# Substitutions in a minibinder against Bacteroides caccae serine acetyltransferase

## The starting interface

The starting design was a 73-residue minibinder whose three helices lay against a helical surface of serine acetyltransferase from Bacteroides caccae. All structures and outcomes described here were computed predictions, not experimental measurements.

Target sequence: MIRNREDLRFYLKEDMSQYSLSFWKYIAYLIYGFENAYILKYLRLLRYCEYHYNCHHKIRFHLYNIRRQHLGLKLNIDIPLNVCGYGLRIRHLSGGGGILLNARKIGNYCSFNSGVLLGNKDDNSKKPILGERVSFGPSAKAFGDIVIEDDVFVAPGAIVTKSVSKSQIVGGIPAKLLKNK

Starting binder sequence: MSEKKKKLLAEILEILKQMLEEMKKLEGSVDPPVWPYVVEEATEHAETASEQELREAIAYFQELLEEYRAANS

Co-folded model of the target and the binder:
Amino acid sequence: MIRNREDLRFYLKEDMSQYSLSFWKYIAYLIYGFENAYILKYLRLLRYCEYHYNCHHKIRFHLYNIRRQHLGLKLNIDIPLNVCGYGLRIRHLSGGGGILLNARKIGNYCSFNSGVLLGNKDDNSKKPILGERVSFGPSAKAFGDIVIEDDVFVAPGAIVTKSVSKSQIVGGIPAKLLKNK
Amino acid sequence: MSEKKKKLLAEILEILKQMLEEMKKLEGSVDPPVWPYVVEEATEHAETASEQELREAIAYFQELLEEYRAANS
């Protein structure tokens, strides 16, 4: 959770590290209009929102949140505040639907491809919990009050409706174990 | 932020602004809100960047600007 400026800078650094970009290349890529730079800009706006929200900076939070929401509509990304750990990687947007990470908690160093959807299964508001280093392939989805443990890979197009043990690769509809890592 | 870093940041922002102007000549138009993003990001980063990193950024963007000017000449 981002509680101060030092935490904010740490989260920003760890998120950027997932994109193999130096800061100044990121600035160049923003100017060029490259997808990865705009994804990273969205994530940076998310972290500023979390910082100002958690520190009760209401005016600054609303200003950053307006920017985040507008960019999110353009990119078709919706990630709630205070859910995702650091080192968050959104790999692509092209070729799939939007990305919605409506989870209760997502650990550090998680990766999500285009068209990934995390959400609740019913009105009980219970949502998936993801561990550390969980990776979702393109169009993979997870629903309901489930736990996806550390180091799980969810194969492209899979739909996960049951909890997944650490270090497993799952796939299919409904998702089932394909192999252990 | 030190006065040296403020001067280096101002130089970076001037080069980036000229880069955007050259891009407009070549590409026609650029998505309107990018400049505020650039200023915000560069200013926040400079708080913790070294003077050497800022000098390296100047050299990097000067080279890119020269490429755009050559394309427009």
């Amino acid at each position: 959770m981002i509680r101060n400026r030092e935490d904010l800078r740490f989260y920003l650094k760890e998120d950027m590290s997932q994109y193999s970009l130096s800061f100044w290349k990121y600035i160049a890529y923003l100017i060029y209009g490259f997808e990865n730079a705009y994804i990273l800009k969205y994530l940076r706006l998310l972290r500023y929102c979390e910082y100002h929200y958690n520190c009760h900076h209401k005016i600054r939070f609303h200003l950053y949140n307006i920017r985040r929401q507008h960019l999110g509509l353009k990119l078709n990304i919706d990630i709630p505040l205070n859910v995702c750990g650091y080192g968050l990687r959104i790999r692509h947007l092209s070729g799939g639907g939007g990305i919605l990470l409506n989870a209760r908690k997502i650990g550090n160093y998680c990766s999500f491809n285009s068209g990934v959807l995390l959400g609740n299964k019913d009105d009980n508001s219970k949502k998936p919990i993801l561990g550390e280093r969980v990776s979702f392939g393109p169009s993979a989805k997870a629903f309901g009050d489930i736990v996806i443990e550390d180091d799980v890979f969810v194969a492209p197009g899979a739909i996960v409706t049951k909890s997944v043990s650490k270090s497993q690769i799952v796939g299919g509809i409904p998702a089932k174990l394909l192999k252990n890592k | 932020m030190s006065e040296k870093k403020k001067k280096l940041l101002a130089e970076i922002l001037e080069i980036l602004k000229q880069m955007l102007e050259e891009m407009k000549k070549l590409e026609g138009s650029v998505d309107p809100p990018v400049w505020p993003y650039v200023v915000e990001e560069a200013t926040e980063h400079a708080e913790t960047a070294s003077e050497q990193e800022l000098r390296e950024a100047i050299a990097y963007f000067q080279e890119l600007l020269e490429e755009y000017r050559a394309a427009n000449s």

Target residues are identified as such throughout, and all others belong to the binder. Target W24 was surrounded by I12 from helix 1, A42 and H45 from helix 2, and E53, A57, Y60 and F61 from helix 3. Nonpolar contacts continued across target I27, L30, I31 and Y32. On helix 2, E40, E41 and E44 formed salt bridges with target arginines, while D31 in the preceding loop paired with target K74.

## Helix 2 and the neighboring face of helix 1

The first variant, E44→D with L54→R, appeared to compromise predicted binding severely. The shorter aspartate lost the salt bridges to target R5 and R9 and instead hydrogen-bonded to target Y48. On helix 3, L54 had only grazed target W24, and arginine found no lasting partner. The hydrogen bonds from E40 to target Y64 and from E53 to target W24 also disappeared. Lost charge pairing was a plausible cause, but the two substitutions were not separated.

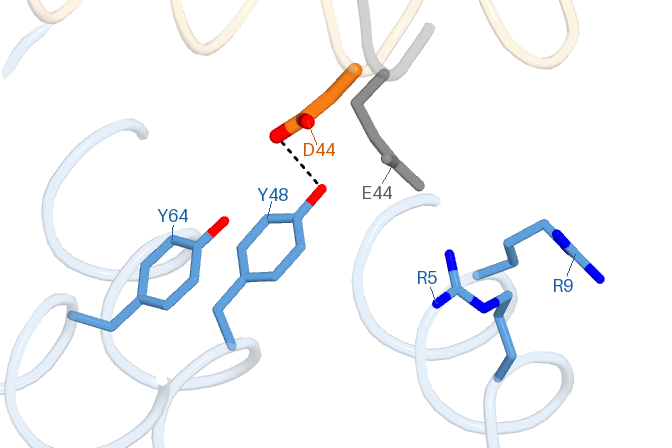
E44→D is shown with target R5, R9, Y48 and Y64, with the old side chain in gray, the new one in orange and target residues in blue. Throughout, dashed lines are the polar contacts of just the one model drawn; the text follows the consensus of the predictions, so the two can differ.

L20→I, on helix 1, left the modelled hold on the target tighter. Both isomers rested against target I31, and the new contacts arose in the loop, where D31 met target Y38 and hydrogen-bonded to it. The β-branched side chain may have adjusted how the binder sat, although its own contacts did not explain the gain. This variant became the parent sequence, the best design so far and the basis for further substitutions.

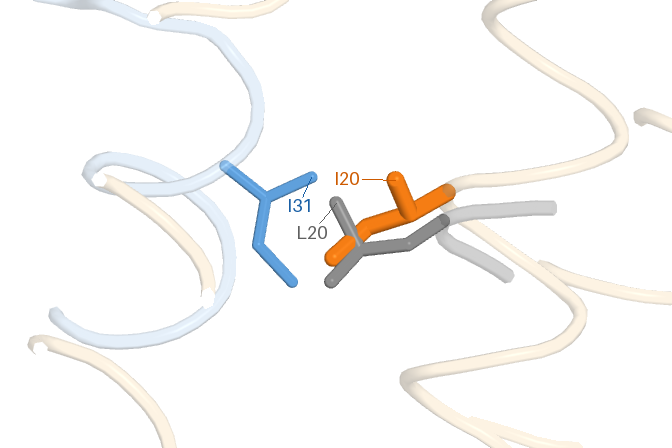
L20→I is shown beside target I31.

With H45→I, predicted binding suffered greatly. Isoleucine still lay against target F23 and W24, but contacts were lost between A42 and target W24, V34 and target I31, and D31 and target Y38. The flat histidine ring probably fitted the two aromatic residues in a way that a branched aliphatic group could not.

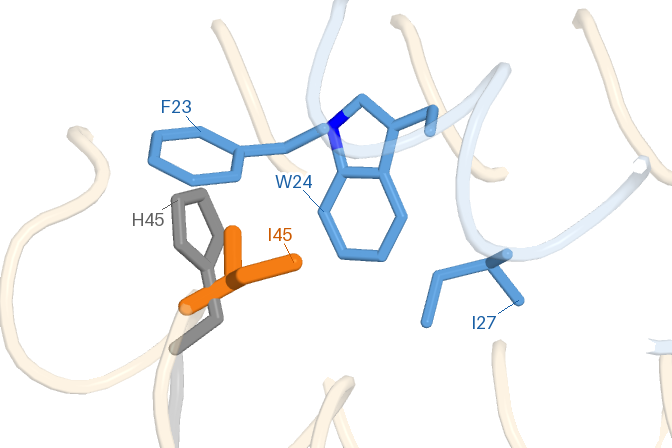
H45→I is shown with target F23, W24 and I27.

Given E41→D and H45→L together, computed binding dropped. Aspartate kept the hydrogen bond to target Y26 and the salt bridges to target K41 and R44, but no longer reached target F23 or I27. Leucine retained target F23 and lost target W24, as did A42 and E53. A poorer enclosure of that tryptophan would agree with the preceding result, although either substitution could have contributed.

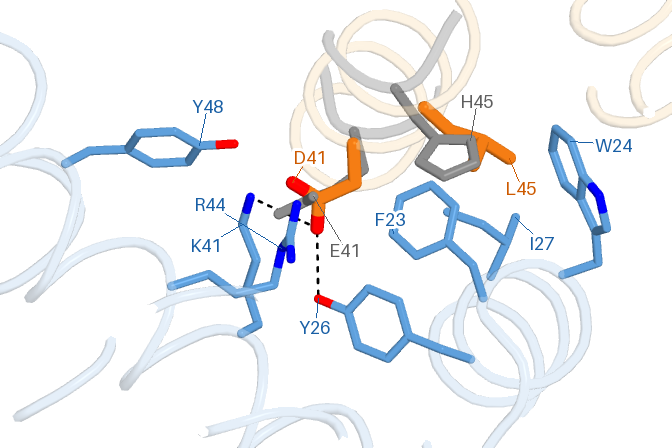
E41→D and H45→L are shown with target F23, W24, Y26, K41 and R44.

The predicted effect of E41→I on binding was essentially null. Isoleucine gave up the glutamate's hydrogen bond and salt bridges while staying against target F23, Y26, I27 and R44. Nonpolar contact apparently compensated for charge pairing at this partly aromatic site. The parent sequence kept E41.

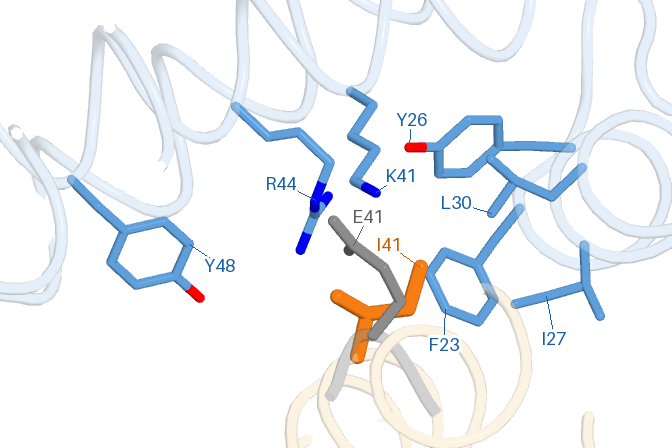
E41→I is shown among target F23, Y26, I27, K41 and R44.

## The loop and the surface around target W24

With L16→A and D31→H in place, modelled binding was about the same as for the parent sequence. Alanine on helix 1 lost target I27 and only brushed target I31. Histidine in the loop gave up the salt bridge to target K74 and the hydrogen bond to target Y38. New contacts, of Y37 with target Y38 and Y60 with target K25, may have offset these losses. The pair was not carried forward.

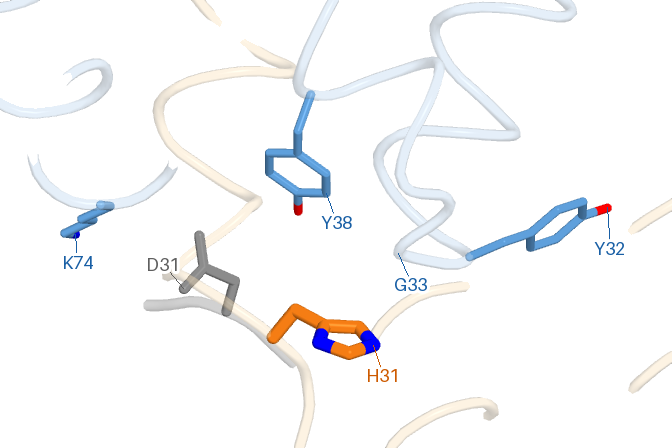
D31→H is shown with target Y32, G33, Y38 and K74.

Y60→L appeared to weaken binding in the prediction. The tyrosine on helix 3 had covered target W24 and A28, whereas leucine scarcely reached the tryptophan, and D31 also parted from target Y38. The broad ring seemed to provide a surface that the smaller side chain could not replace.

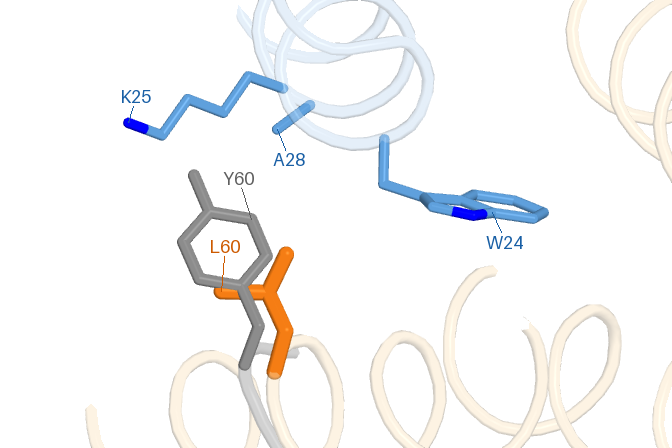
Y60→L is shown with target W24, K25 and A28.

Y60→G also left the predicted hold looser than that of the parent sequence. Glycine made no persistent contact with the target, and D31 again lost target Y38. P33 settled against target L30 and I31, evidently without making up the difference. Glycine can destabilize a helix, but the missing ring was the simpler explanation for both results at this position.

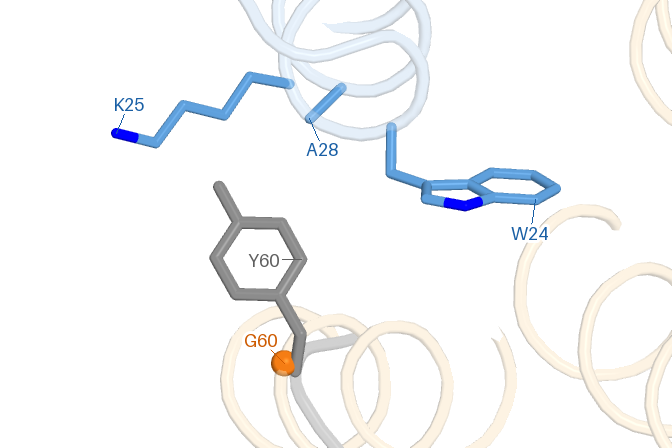
Y60→G is shown with target W24, K25 and A28.

With A42→I, computed binding improved. Alanine on helix 2 had touched only target W24, while isoleucine extended to target I27 as well, presumably filling spare room between these hydrophobic residues. E41 gained a hydrogen bond to target Y48, although L16 drew away from target I27 and I20 from target I31. The substitution entered the parent sequence.

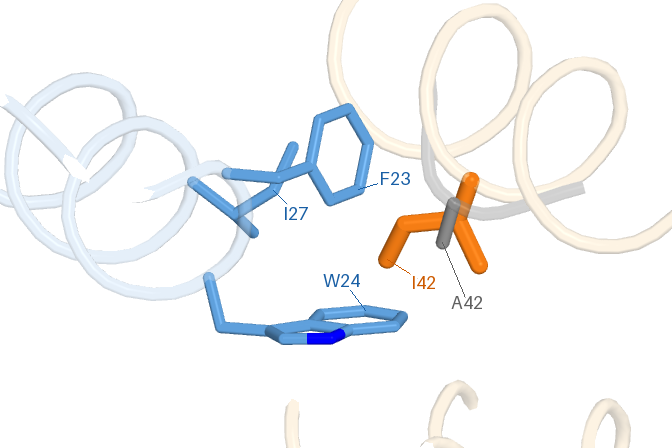
A42→I is shown with target F23, W24 and I27.

## The acidic side of helix 2 and the flanking helices

Given E41→D and Y68→L, predicted binding rose. Aspartate preserved the salt bridges to target K41 and R44 and hydrogen-bonded to target Y26 as well as Y48. Leucine on helix 3 took over the tyrosine's contact with target Y32, and L16 and I20 regained their lost contacts. The fuller polar network may have helped, but neither substitution was tested alone. Both were kept, and the result suggested that the earlier decline with D41 owed more to H45→L or to the different parent sequence.

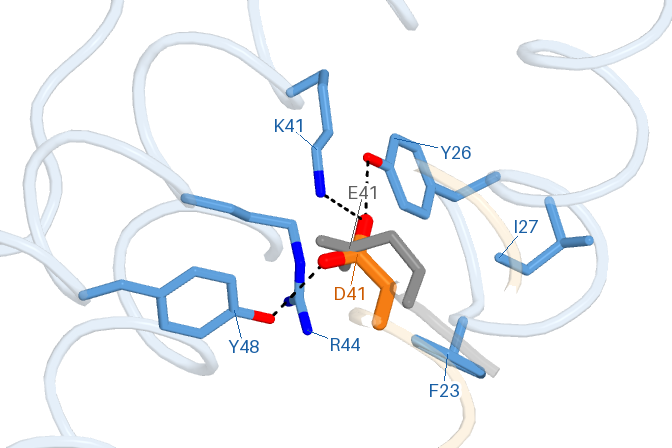
E41→D is shown with target F23, Y26, K41, R44 and Y48.

The computed effect of I12→M with E44→W was neutral. Methionine on helix 1 met target W24 as isoleucine had. Tryptophan surrendered the salt bridges to target R5 and R9 but spread across those residues and target L8 and L12. Its large surface may have replaced the charge pairing, which the short aspartate tried earlier could not have done. Neither substitution was retained.

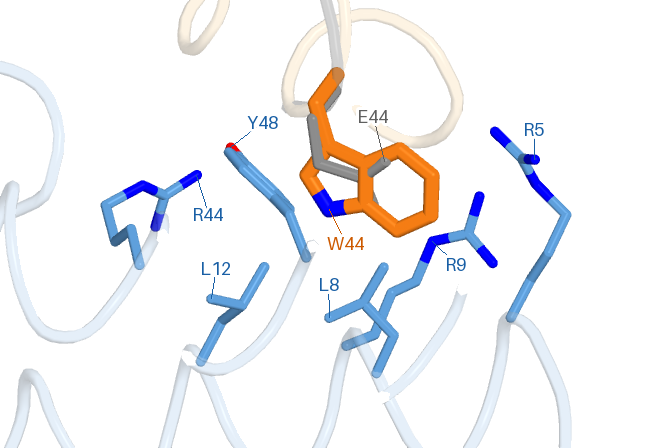
E44→W is shown with target R5, L8, R9 and L12.

## The surface around target I27, I31 and Y32

With L16→A alone, predicted binding was about as strong as for the parent sequence. The shortened side chain withdrew from target I27 and largely from target I31, but M19 and M23 both came into contact with the latter. These flexible neighbors probably made the leucine dispensable. The parent sequence was unchanged.

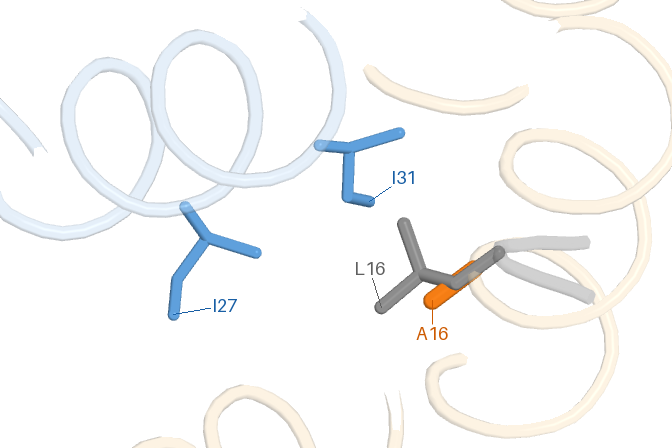
L16→A is shown beside target I27 and I31.

V38→G appeared to compromise modelled binding. Valine on helix 2 had sat against target I27 and I31, whereas glycine made only glancing contacts. P32 and Y37 also lost target Y38. The likely costs were an uncovered hydrophobic patch and a more flexible helix.

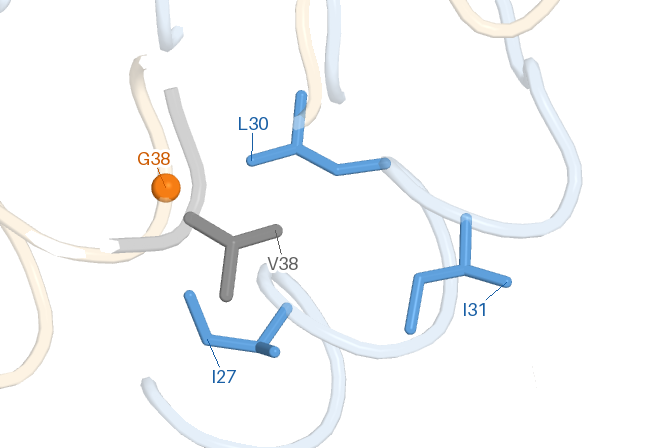
V38→G is shown with target I27, L30 and I31.

L16→A combined with E27→K left the predicted hold tighter. E27 on helix 1 had lacked a stable partner, whereas lysine donated a hydrogen bond to the backbone of target Y32, something a charged carboxylate cannot do. M19 and M23 again covered target I31, and P32 exchanged target Y38 for target H70. Because L16→A alone had been neutral in the same parent sequence, the lysine was the probable source of the gain. Both substitutions were carried forward.

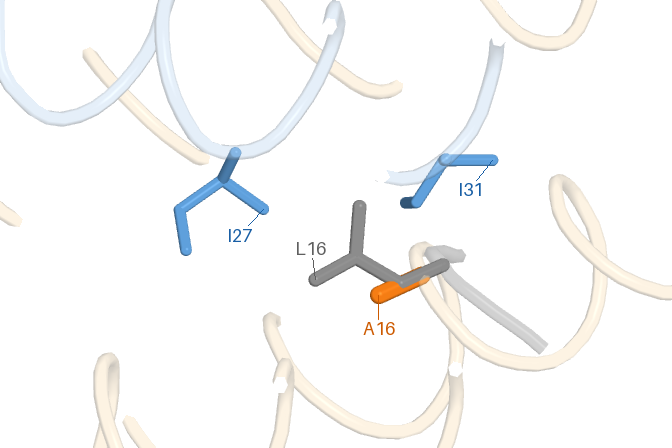
L16→A is shown with target I27 and I31.

## Helix 2 near target K41 and L30

With Y37→D and H45→E, computed binding suffered. Aspartate stayed against target K41, as tyrosine had, and added salt bridges to it and to target R67. Glutamate remained beside target F23 and W24, but V38 lost target I27 and I42 lost target F23. A negative charge against the aromatic pair may have cost more than the new salt bridges returned, although removal of the Y37 ring could also have mattered.

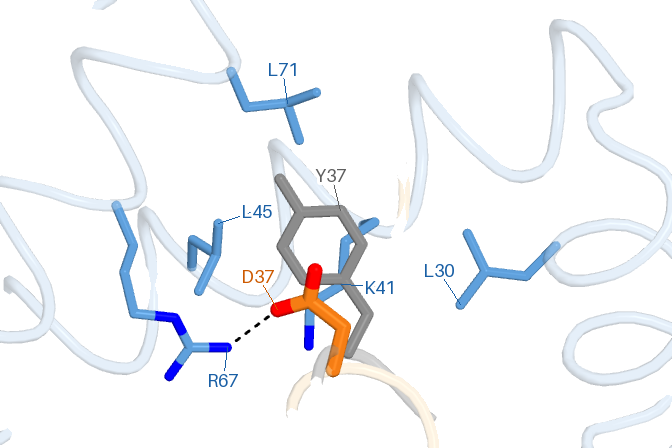
Y37→D is shown with target L30, K41, L45, R67 and L71.

Given V34→K, predicted binding stayed level. Lysine gave up the valine's contact with target L30 and found no steady replacement. The K27 hydrogen bond and the D31 salt bridge also disappeared, while P33 moved onto target L30 and I31 and V30 onto target G33. The loop appeared able to trade one set of contacts for another. The substitution was not kept.

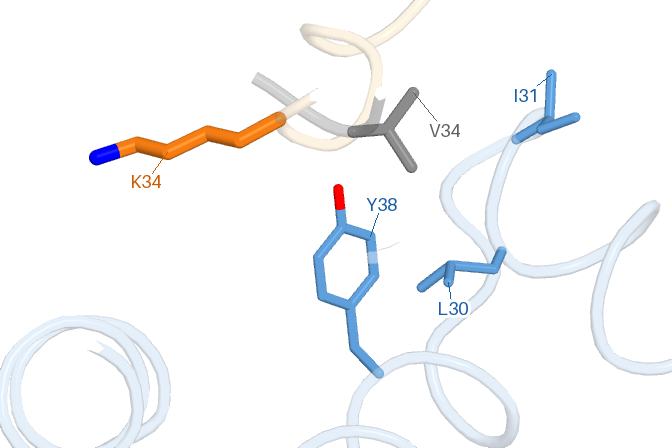
V34→K is shown with target L30, I31 and Y38.

## The complete interface

The best design carried L16→A, L20→I, E27→K, E41→D, A42→I and Y68→L. It was predicted to bind far better than the starting design, and its interface was modelled with confidence.

Final binder sequence: MSEKKKKLLAEILEIAKQMIEEMKKLKGSVDPPVWPYVVEDITEHAETASEQELREAIAYFQELLEELRAANS

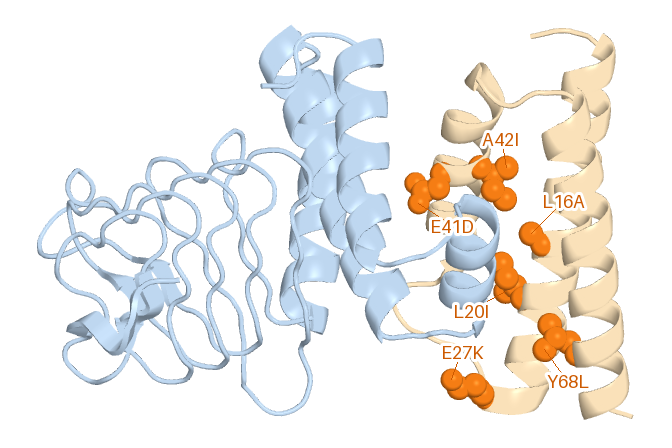
The final complex is shown with the target in pale blue, the binder in pale orange and the side chains that differ from the start as orange spheres.

The predictions favored close coverage of target F23, W24, I27 and I31. On the binder, this meant histidine at 45, an aromatic ring at 60, and β-branched hydrophobic residues at 20, 38 and 42. Around that center, they favored a hydrogen-bond donor at 27 for the backbone of target Y32, and aspartate at 41 together with leucine at 68. Acidic residues at 40, 41, 44 and 47 matched target R5, R9, K41, R44 and R67, although isoleucine at 41 and tryptophan at 44 were tolerated.

Binder positions 12, 16, 31 and 34 accepted the substitutions tried with little predicted effect. The changes to avoid were shrinking Y60, removing the V38 side chain and replacing H45 with an aliphatic or acidic residue, along with the combination of E44→D and L54→R. Added salt bridges did not ensure stronger predicted binding when contacts at the hydrophobic center were lost.